# Side-chain preferences at a nanobody interface with HycH

A cysteine lies amid the largely helical site considered here, with a histidine to one side and several charged residues to the other. It belongs to HycH, a formate hydrogenlyase maturation protein from Gammaproteobacteria, and the binder is a nanobody. All structures and binding outcomes below are computed predictions, not measurements.

Target sequence: MADQVFFYRLSRKFVDEQFDVPEEAKEVMYYSLAIGHHLGIVDCLSADLVCPLTGYRDWVAKLPEGSEARRKMEGFLTFGEITVYREHCHMLACAFDRLRKAQGVLDEQQLGWTDTFMDQLTALYNDPHMYLMVRSR

Starting nanobody: QVQLQESGGGLVQAGGSLRLSCAASGFTLSDYGSGWYRQAPGKEREFVAWILTRGNTFYADSVKGRFTISRDNAKNTVYLQMNSLKPEDTAVYYCARLDREDGRFFFYWGQGTQVTVSS

A model of the two together, with the target as the first chain:
Amino acid sequence: MADQVFFYRLSRKFVDEQFDVPEEAKEVMYYSLAIGHHLGIVDCLSADLVCPLTGYRDWVAKLPEGSEARRKMEGFLTFGEITVYREHCHMLACAFDRLRKAQGVLDEQQLGWTDTFMDQLTALYNDPHMYLMVRSR
Amino acid sequence: QVQLQESGGGLVQAGGSLRLSCAASGFTLSDYGSGWYRQAPGKEREFVAWILTRGNTFYADSVKGRFTISRDNAKNTVYLQMNSLKPEDTAVYYCARLDREDGRFFFYWGQGTQVTVSS
Repeated sequence: MADQVFFYRLSRKFVDEQFDVPEEAKEVMYYSLAIGHHLGIVDCLSADLVCPLTGYRDWVAKLPEGSEARRKMEGFLTFGEITVYREHCHMLACAFDRLRKAQGVLDEQQLGWTDTFMDQLTALYNDPHMYLMVRSR
Repeated sequence: QVQLQESGGGLVQAGGSLRLSCAASGFTLSDYGSGWYRQAPGKEREFVAWILTRGNTFYADSVKGRFTISRDNAKNTVYLQMNSLKPEDTAVYYCARLDREDGRFFFYWGQGTQVTVSS
């Protein structure tokens, strides 16, 4: 019964680079990896975008039916979580960029979510260690 | 009426450079995400480079570091600067923009310009 959708920016830098991990931190790192979270830079669990579930559903429904972008975003509604990697950024950014400029399609709130999400996607594209998780908590 | 016209293609030696231009008419180019795709003989059209309305750029991995997309709003034109060209870059290059009509996305395509890179 989640009523909010959270977009977290995460980093794999800790995992992807050679790094001496103190023995005391290994359990936290293992637990995080086992539950699908990745340890990284201190601010990697920051939720840069939060929207109501009903708002998310309405926003996603404005993407063309059958489009790759819509299928990706609808994955959260079906599975409760999606992960956005660098290879998804161009497709998603293009789709939302077009919605952003389409006359009369997005309301003011949805335009704000779109601008924030496009900034997240640009950040992911420019940093190969970053990804997004879209979650109910 | 909406038109995209590519130019600047041609024959070039491997390691050379070309600059493609795409002149837009009938609309303001900066109101749309736009960019470049290419199609080699017998292959599907593939993404090359894109520039968003906010100015952010995206590149296919095969061209990153060699190609640069840019837009000149005063000339209503998008460019593709292609450096360090390889025979594998040989293709028809299409200028594109993404549009939306009746809740559907579609690409508006130019006619294409041939780029041939000889070894």

Numbering runs sequentially along each chain, without an antibody scheme. Each variant is compared with the template, the best design up to that point.

## The central cysteine and its charged flank

L98F with G103L is predicted to favor complex formation. In CDR3, binder L98 rests against target C94 and makes a backbone hydrogen bond to target R98; phenylalanine retains only the cysteine contact. Binder G103 merely grazes target P64, whereas leucine lies against G66 and S67 of the same loop. Elsewhere, binder L52 leaves target C94, and binder Y59 loses its backbone bond to target Y125. Added nonpolar surface may outweigh these losses, although neither replacement can be credited alone. Both enter the template.

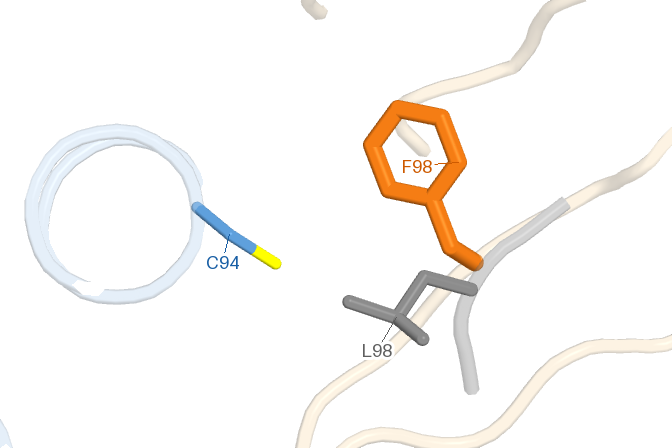
L98F beside target C94, with the old binder laid onto the new pose, the old side chain gray, the new one orange and the target blue. Only one of the repeated predictions is pictured each time, with dashes for its possible hydrogen bonds; some don't hold up in repeat predictions, and the text doesn't count them.

Predicted binding by the N56W variant trails far behind that of the template. In CDR2, N56 hydrogen-bonds to target D119 and T122. Tryptophan keeps the first bond and spreads over target D115, M118 and T122, but binder D31, L52 and T53 lose interactions with target K101, M118 and R100, respectively. The large ring appears to disturb its neighbors, and the template retains asparagine.

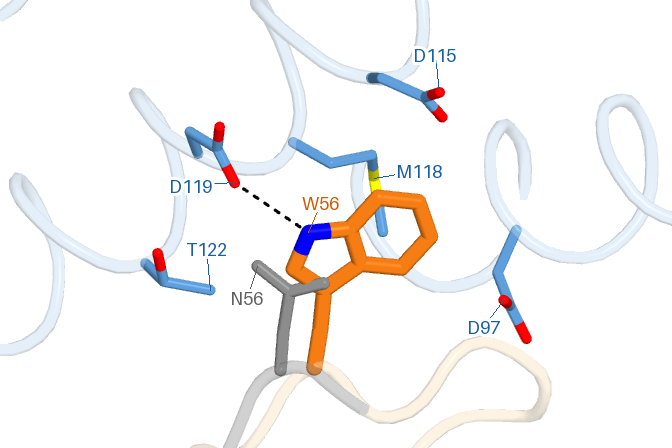
N56W among target D97, D115, M118, D119 and T122.

The R54G variant is expected to bind much less strongly. Binder R54 forms salt bridges with target D115 and D119, leans on target R100 and M118, and makes a backbone hydrogen bond to target D97. With glycine, the nanobody cannot be placed reliably. Loss of the charge pairing is a plausible cause, perhaps compounded by a more flexible loop.

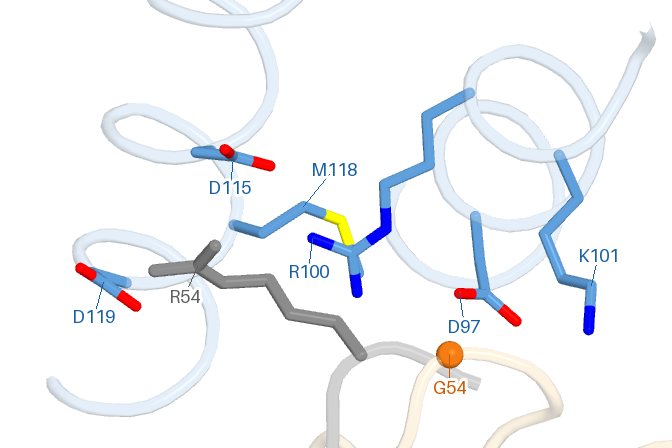
R54G near target D97, R100, D115, M118 and D119.

## The CDR3 surface and the acidic patch

For binding to the target, R100W is predicted to be beneficial. The binder's arginine lies against target C94 and A95, while tryptophan covers target S67, M91, A95 and R98. Binder D31 and N56 relinquish packing against target K101 and T122, respectively. An indole presumably suits the methionine and alanine, and it also removes a positive charge from the vicinity of target R98. W100 joins the template.

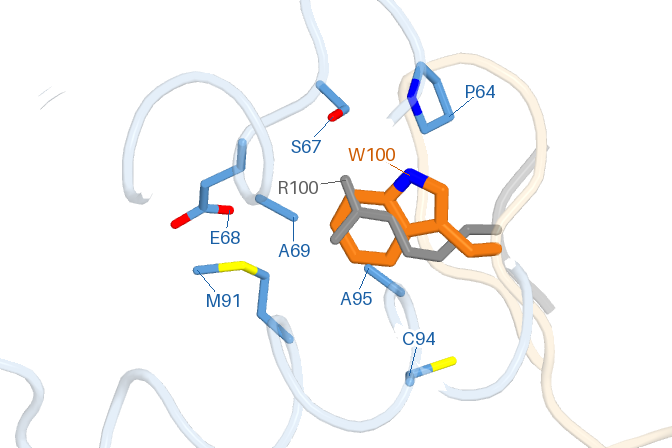
Binder R100W with target P64, S67, M91, C94 and A95.

N56R with W100F is predicted to disfavor complex formation severely. The replacements remove the amide that bonds to target D119 and T122 and shrink the ring that covers target M91 and A95. No dependable arrangement emerges, so the cost could come from a longer side chain at binder position 56, a smaller one at 100, or both.

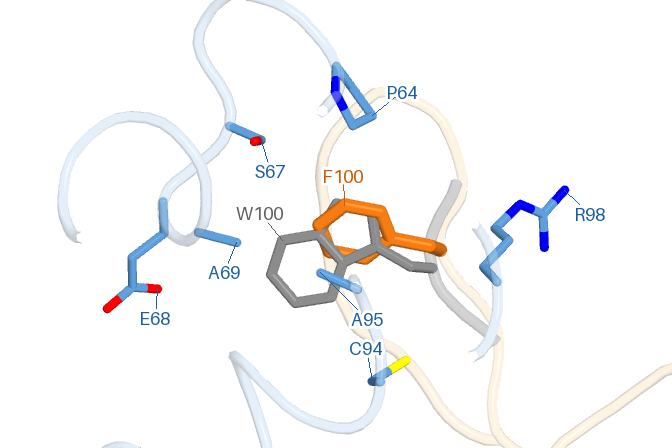
W100F with target P64, S67, C94, A95 and R98.

Modelled binding by the R54D and W100G variant falls far short of the template's, and its placement is again uncertain. Aspartate would face target D115 and D119 with a like charge where arginine complements them, while glycine gives up all of the indole's packing. Either change could account for the result.

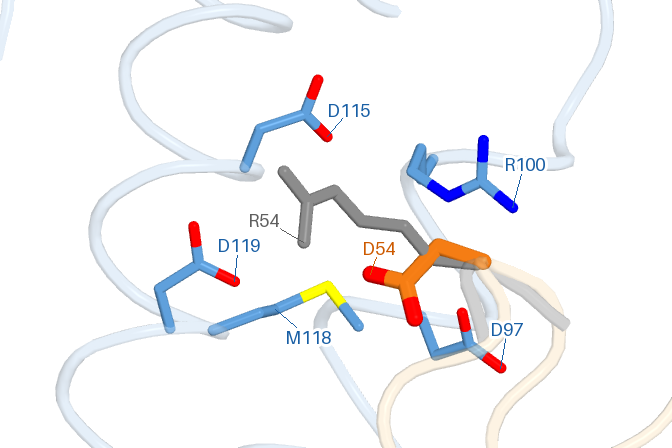
R54D, laid onto the earlier design's pose, with target D97, R100, D115, M118 and D119.

The variant carrying D99Q and D102N is predicted to bind less strongly. Binder D99 forms a salt bridge with target R98, whereas the neutral glutamine finds no lasting partner. Binder position 102 has no persistent contact as either residue. The missing salt bridge is thus the likelier explanation, although the pair does not isolate it.

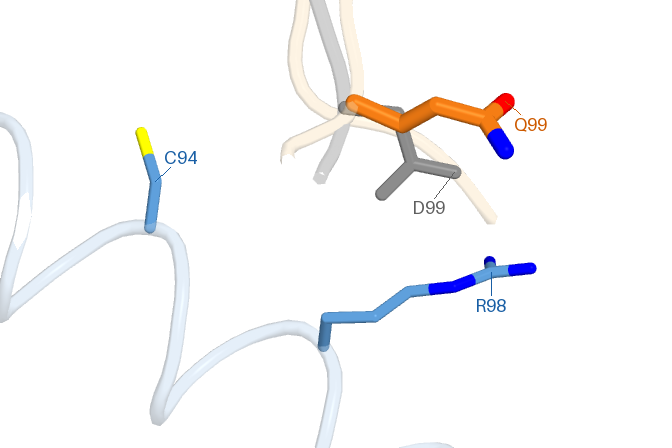
D99Q beside target C94 and R98.

On the template that now contains W100, N56W is predicted to harm binding. Tryptophan again gains contact with target D115 and keeps the hydrogen bond to target D119 while forfeiting the one to T122. Binder T53 loses its hold on target R100 and K101, and binder R54 its backbone bond to target D97. Both backgrounds therefore suggest that bulk here disrupts the polar network of CDR2. The template is unchanged.

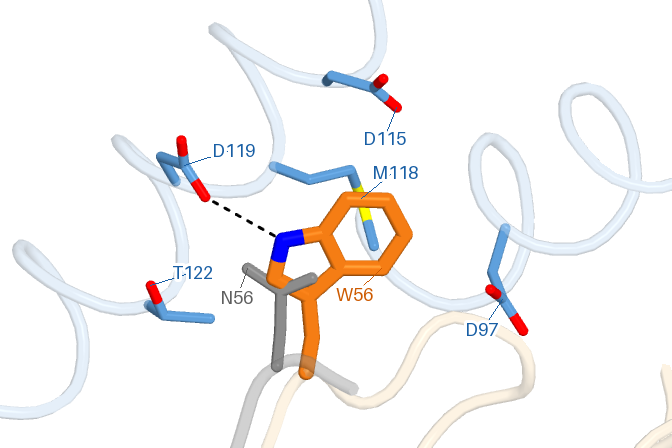
N56W with target D97, D115, M118, D119 and T122.

## CDR2 and the edges of the site

Y59R with L103V is expected to leave complex formation essentially unaffected. Tyrosine and arginine at binder position 59 both only skim target R86, Y125 and N126, and valine preserves leucine's contacts with target G66 and S67. Elsewhere, binder D31 and N56 gain contacts as L52 and R54 shed some. Both replaced positions seem tolerant, and neither replacement is carried forward.

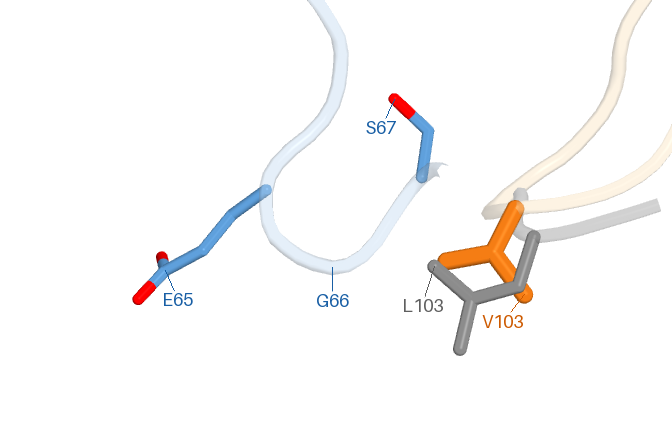
L103V beside target E65, G66 and S67.

Computed binding by the L52I and R54D variant lags far behind that of the template. Binder L52 normally sits against target A93, D97 and M118, but this variant yields no trustworthy geometry in which to judge isoleucine. Its different branching may matter, although charge reversal opposite target D115 and D119 offers an explanation shared with the other R54D variant.

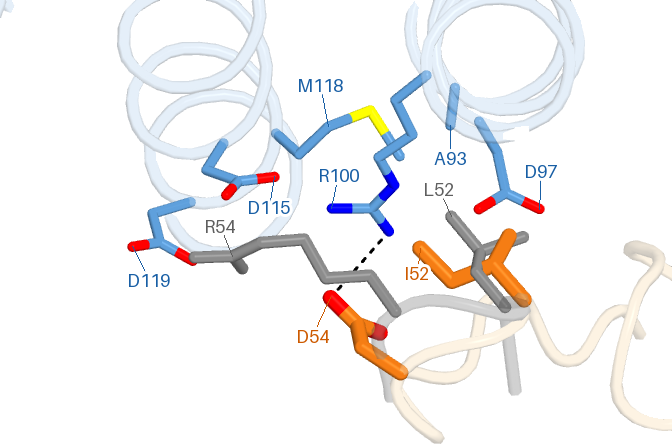
L52I and R54D with target A93, D97, R100, D115, M118 and D119.

The F58N and Y59W variant is predicted to bind far less strongly. Binder F58 spans target H90, A93, T122 and Y125. Asparagine adds hydrogen bonds to target N126 and the T122 backbone but abandons H90 and A93, and binder L52 and R54 also lose contacts. Binder W59 stays as peripheral as the tyrosine, which suggests, without proving, that the new polar bonds cannot compensate for the lost phenyl ring.

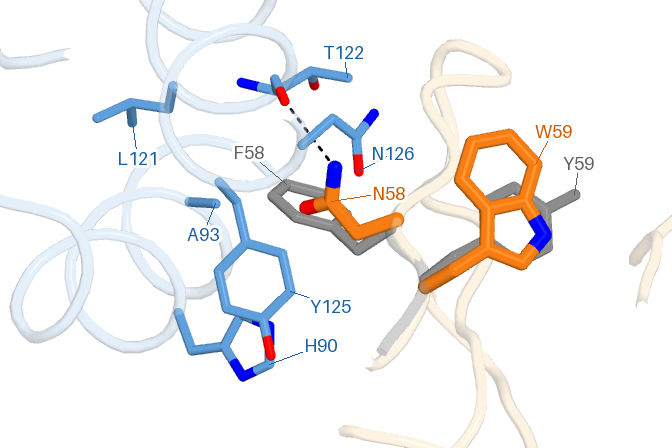
F58N and Y59W with target H90, A93, T122, Y125 and N126.

For binding to the target, T57S with F58Y is expected to be harmful. Threonine and serine at binder position 57 both remain at the fringe, near target T122 and N126. Binder Y58 keeps most of the ring's packing and hydrogen-bonds to target T122, yet no longer meets target A93. Accommodating the hydroxyl may shift the ring, though serine could also contribute. The template keeps T57 and F58.

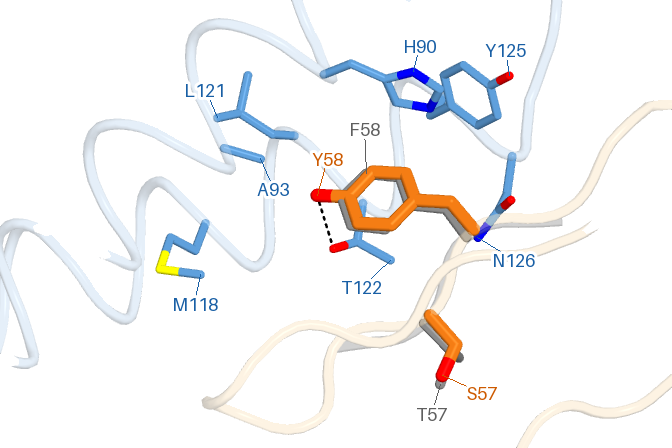
T57S and F58Y with target H90, A93, T122, Y125 and N126.

## The helical face beneath CDR2

L52F with L103G is predicted to favor complex formation. Binder F52 preserves leucine's contacts with target A93, D97 and M118 and extends to target C94, while binder G103 only brushes the target loop. In CDR1, D31 and Y32 gain packing against target K101 and R98, respectively, and G33 gains a backbone bond to target D97. Binder R54 loses its contacts with target D97 and M118, and binder F105 leaves target C94. Fuller coverage of the helix by phenylalanine is a reasonable inference, but glycine's share cannot be separated. Both replacements enter the template.

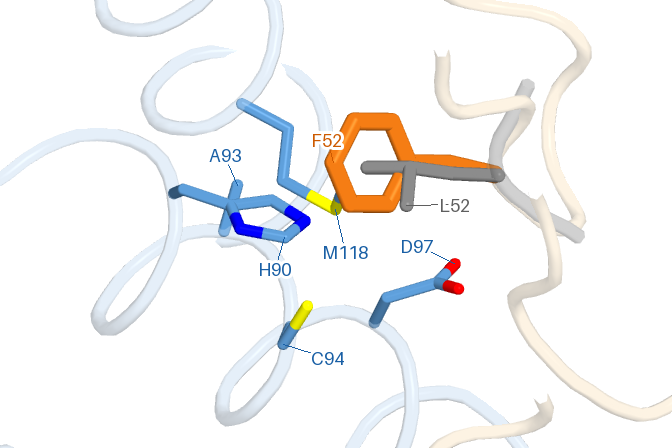
L52F with target H90, A93, C94, D97 and M118.

Predicted binding by the W50N and F107H variant trails that of the new template. Binder W50 covers target H90 and C94, whereas asparagine offers only a hydrogen bond to H90. Binder F107 scarcely reaches that histidine, and H107 has no stable contact. Binder F98 also loses target A95 and R98, while binder W100 exchanges target L99 for S67. Reduced aromatic packing at the center is the most plausible cause, and neither replacement is kept.

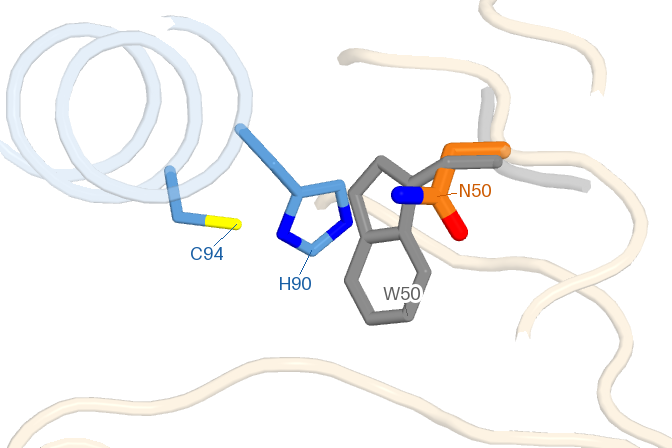
W50N beside target H90 and C94.

The R54F variant is expected to bind less strongly. Phenylalanine rests against target R100 and M118 and relieves the close approach of two positive charges, but sacrifices the salt bridges to target D115 and D119. Binder G33 and N56 each lose a hydrogen bond, although Y59 regains one. The penalty is milder than that of glycine in an earlier template, suggesting that bulk replaces part of arginine's contribution. R54 stays.

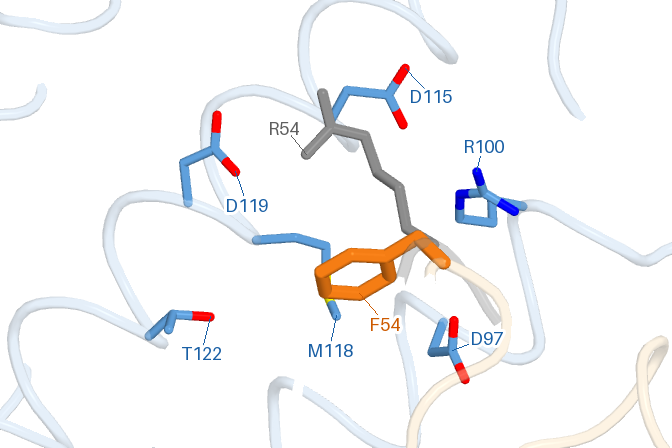
R54F with target D97, R100, D115, M118 and D119.

## The interface as a whole

The best design is the template formed by L52F and L103G. It differs from the start by L52F, L98F and R100W, with position 103 back at glycine. Its predicted binding ranks far above that of the start, and its interface is modelled with confidence.

Final nanobody: QVQLQESGGGLVQAGGSLRLSCAASGFTLSDYGSGWYRQAPGKEREFVAWIFTRGNTFYADSVKGRFTISRDNAKNTVYLQMNSLKPEDTAVYYCARFDWEDGRFFFYWGQGTQVTVSS

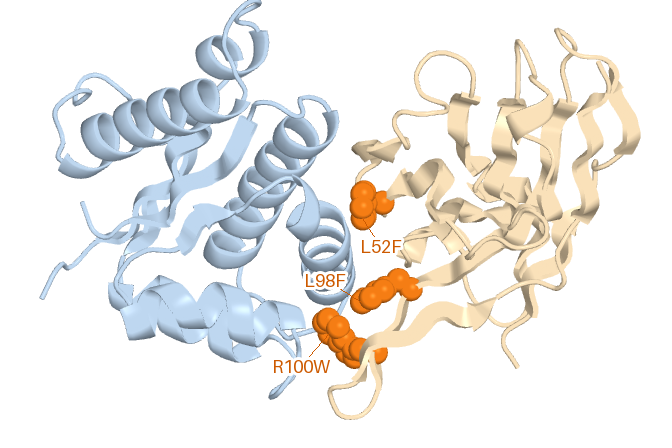
The whole final complex, with the target pale blue, the binder pale orange and the side chains that differ from the start as orange spheres.

The predictions favor aromatic coverage of the target helix around H90, A93, C94 and A95, supplied by binder W50, F52, F58, F98 and W100. Only W100 is supported by an isolated replacement; the evidence for the others comes from pairs. Around this core, the predictions favor arginine at binder position 54 for target D115 and D119, a compact asparagine at 56 for target D119 and T122, and probably aspartate at 99 for target R98. Binder positions 59 and 103 appear more permissive. The changes to avoid, on the same computed evidence, are removing or reversing those paired charges, adding bulk at position 56, and placing more polar side chains at 50 or 58, even where they gain a hydrogen bond.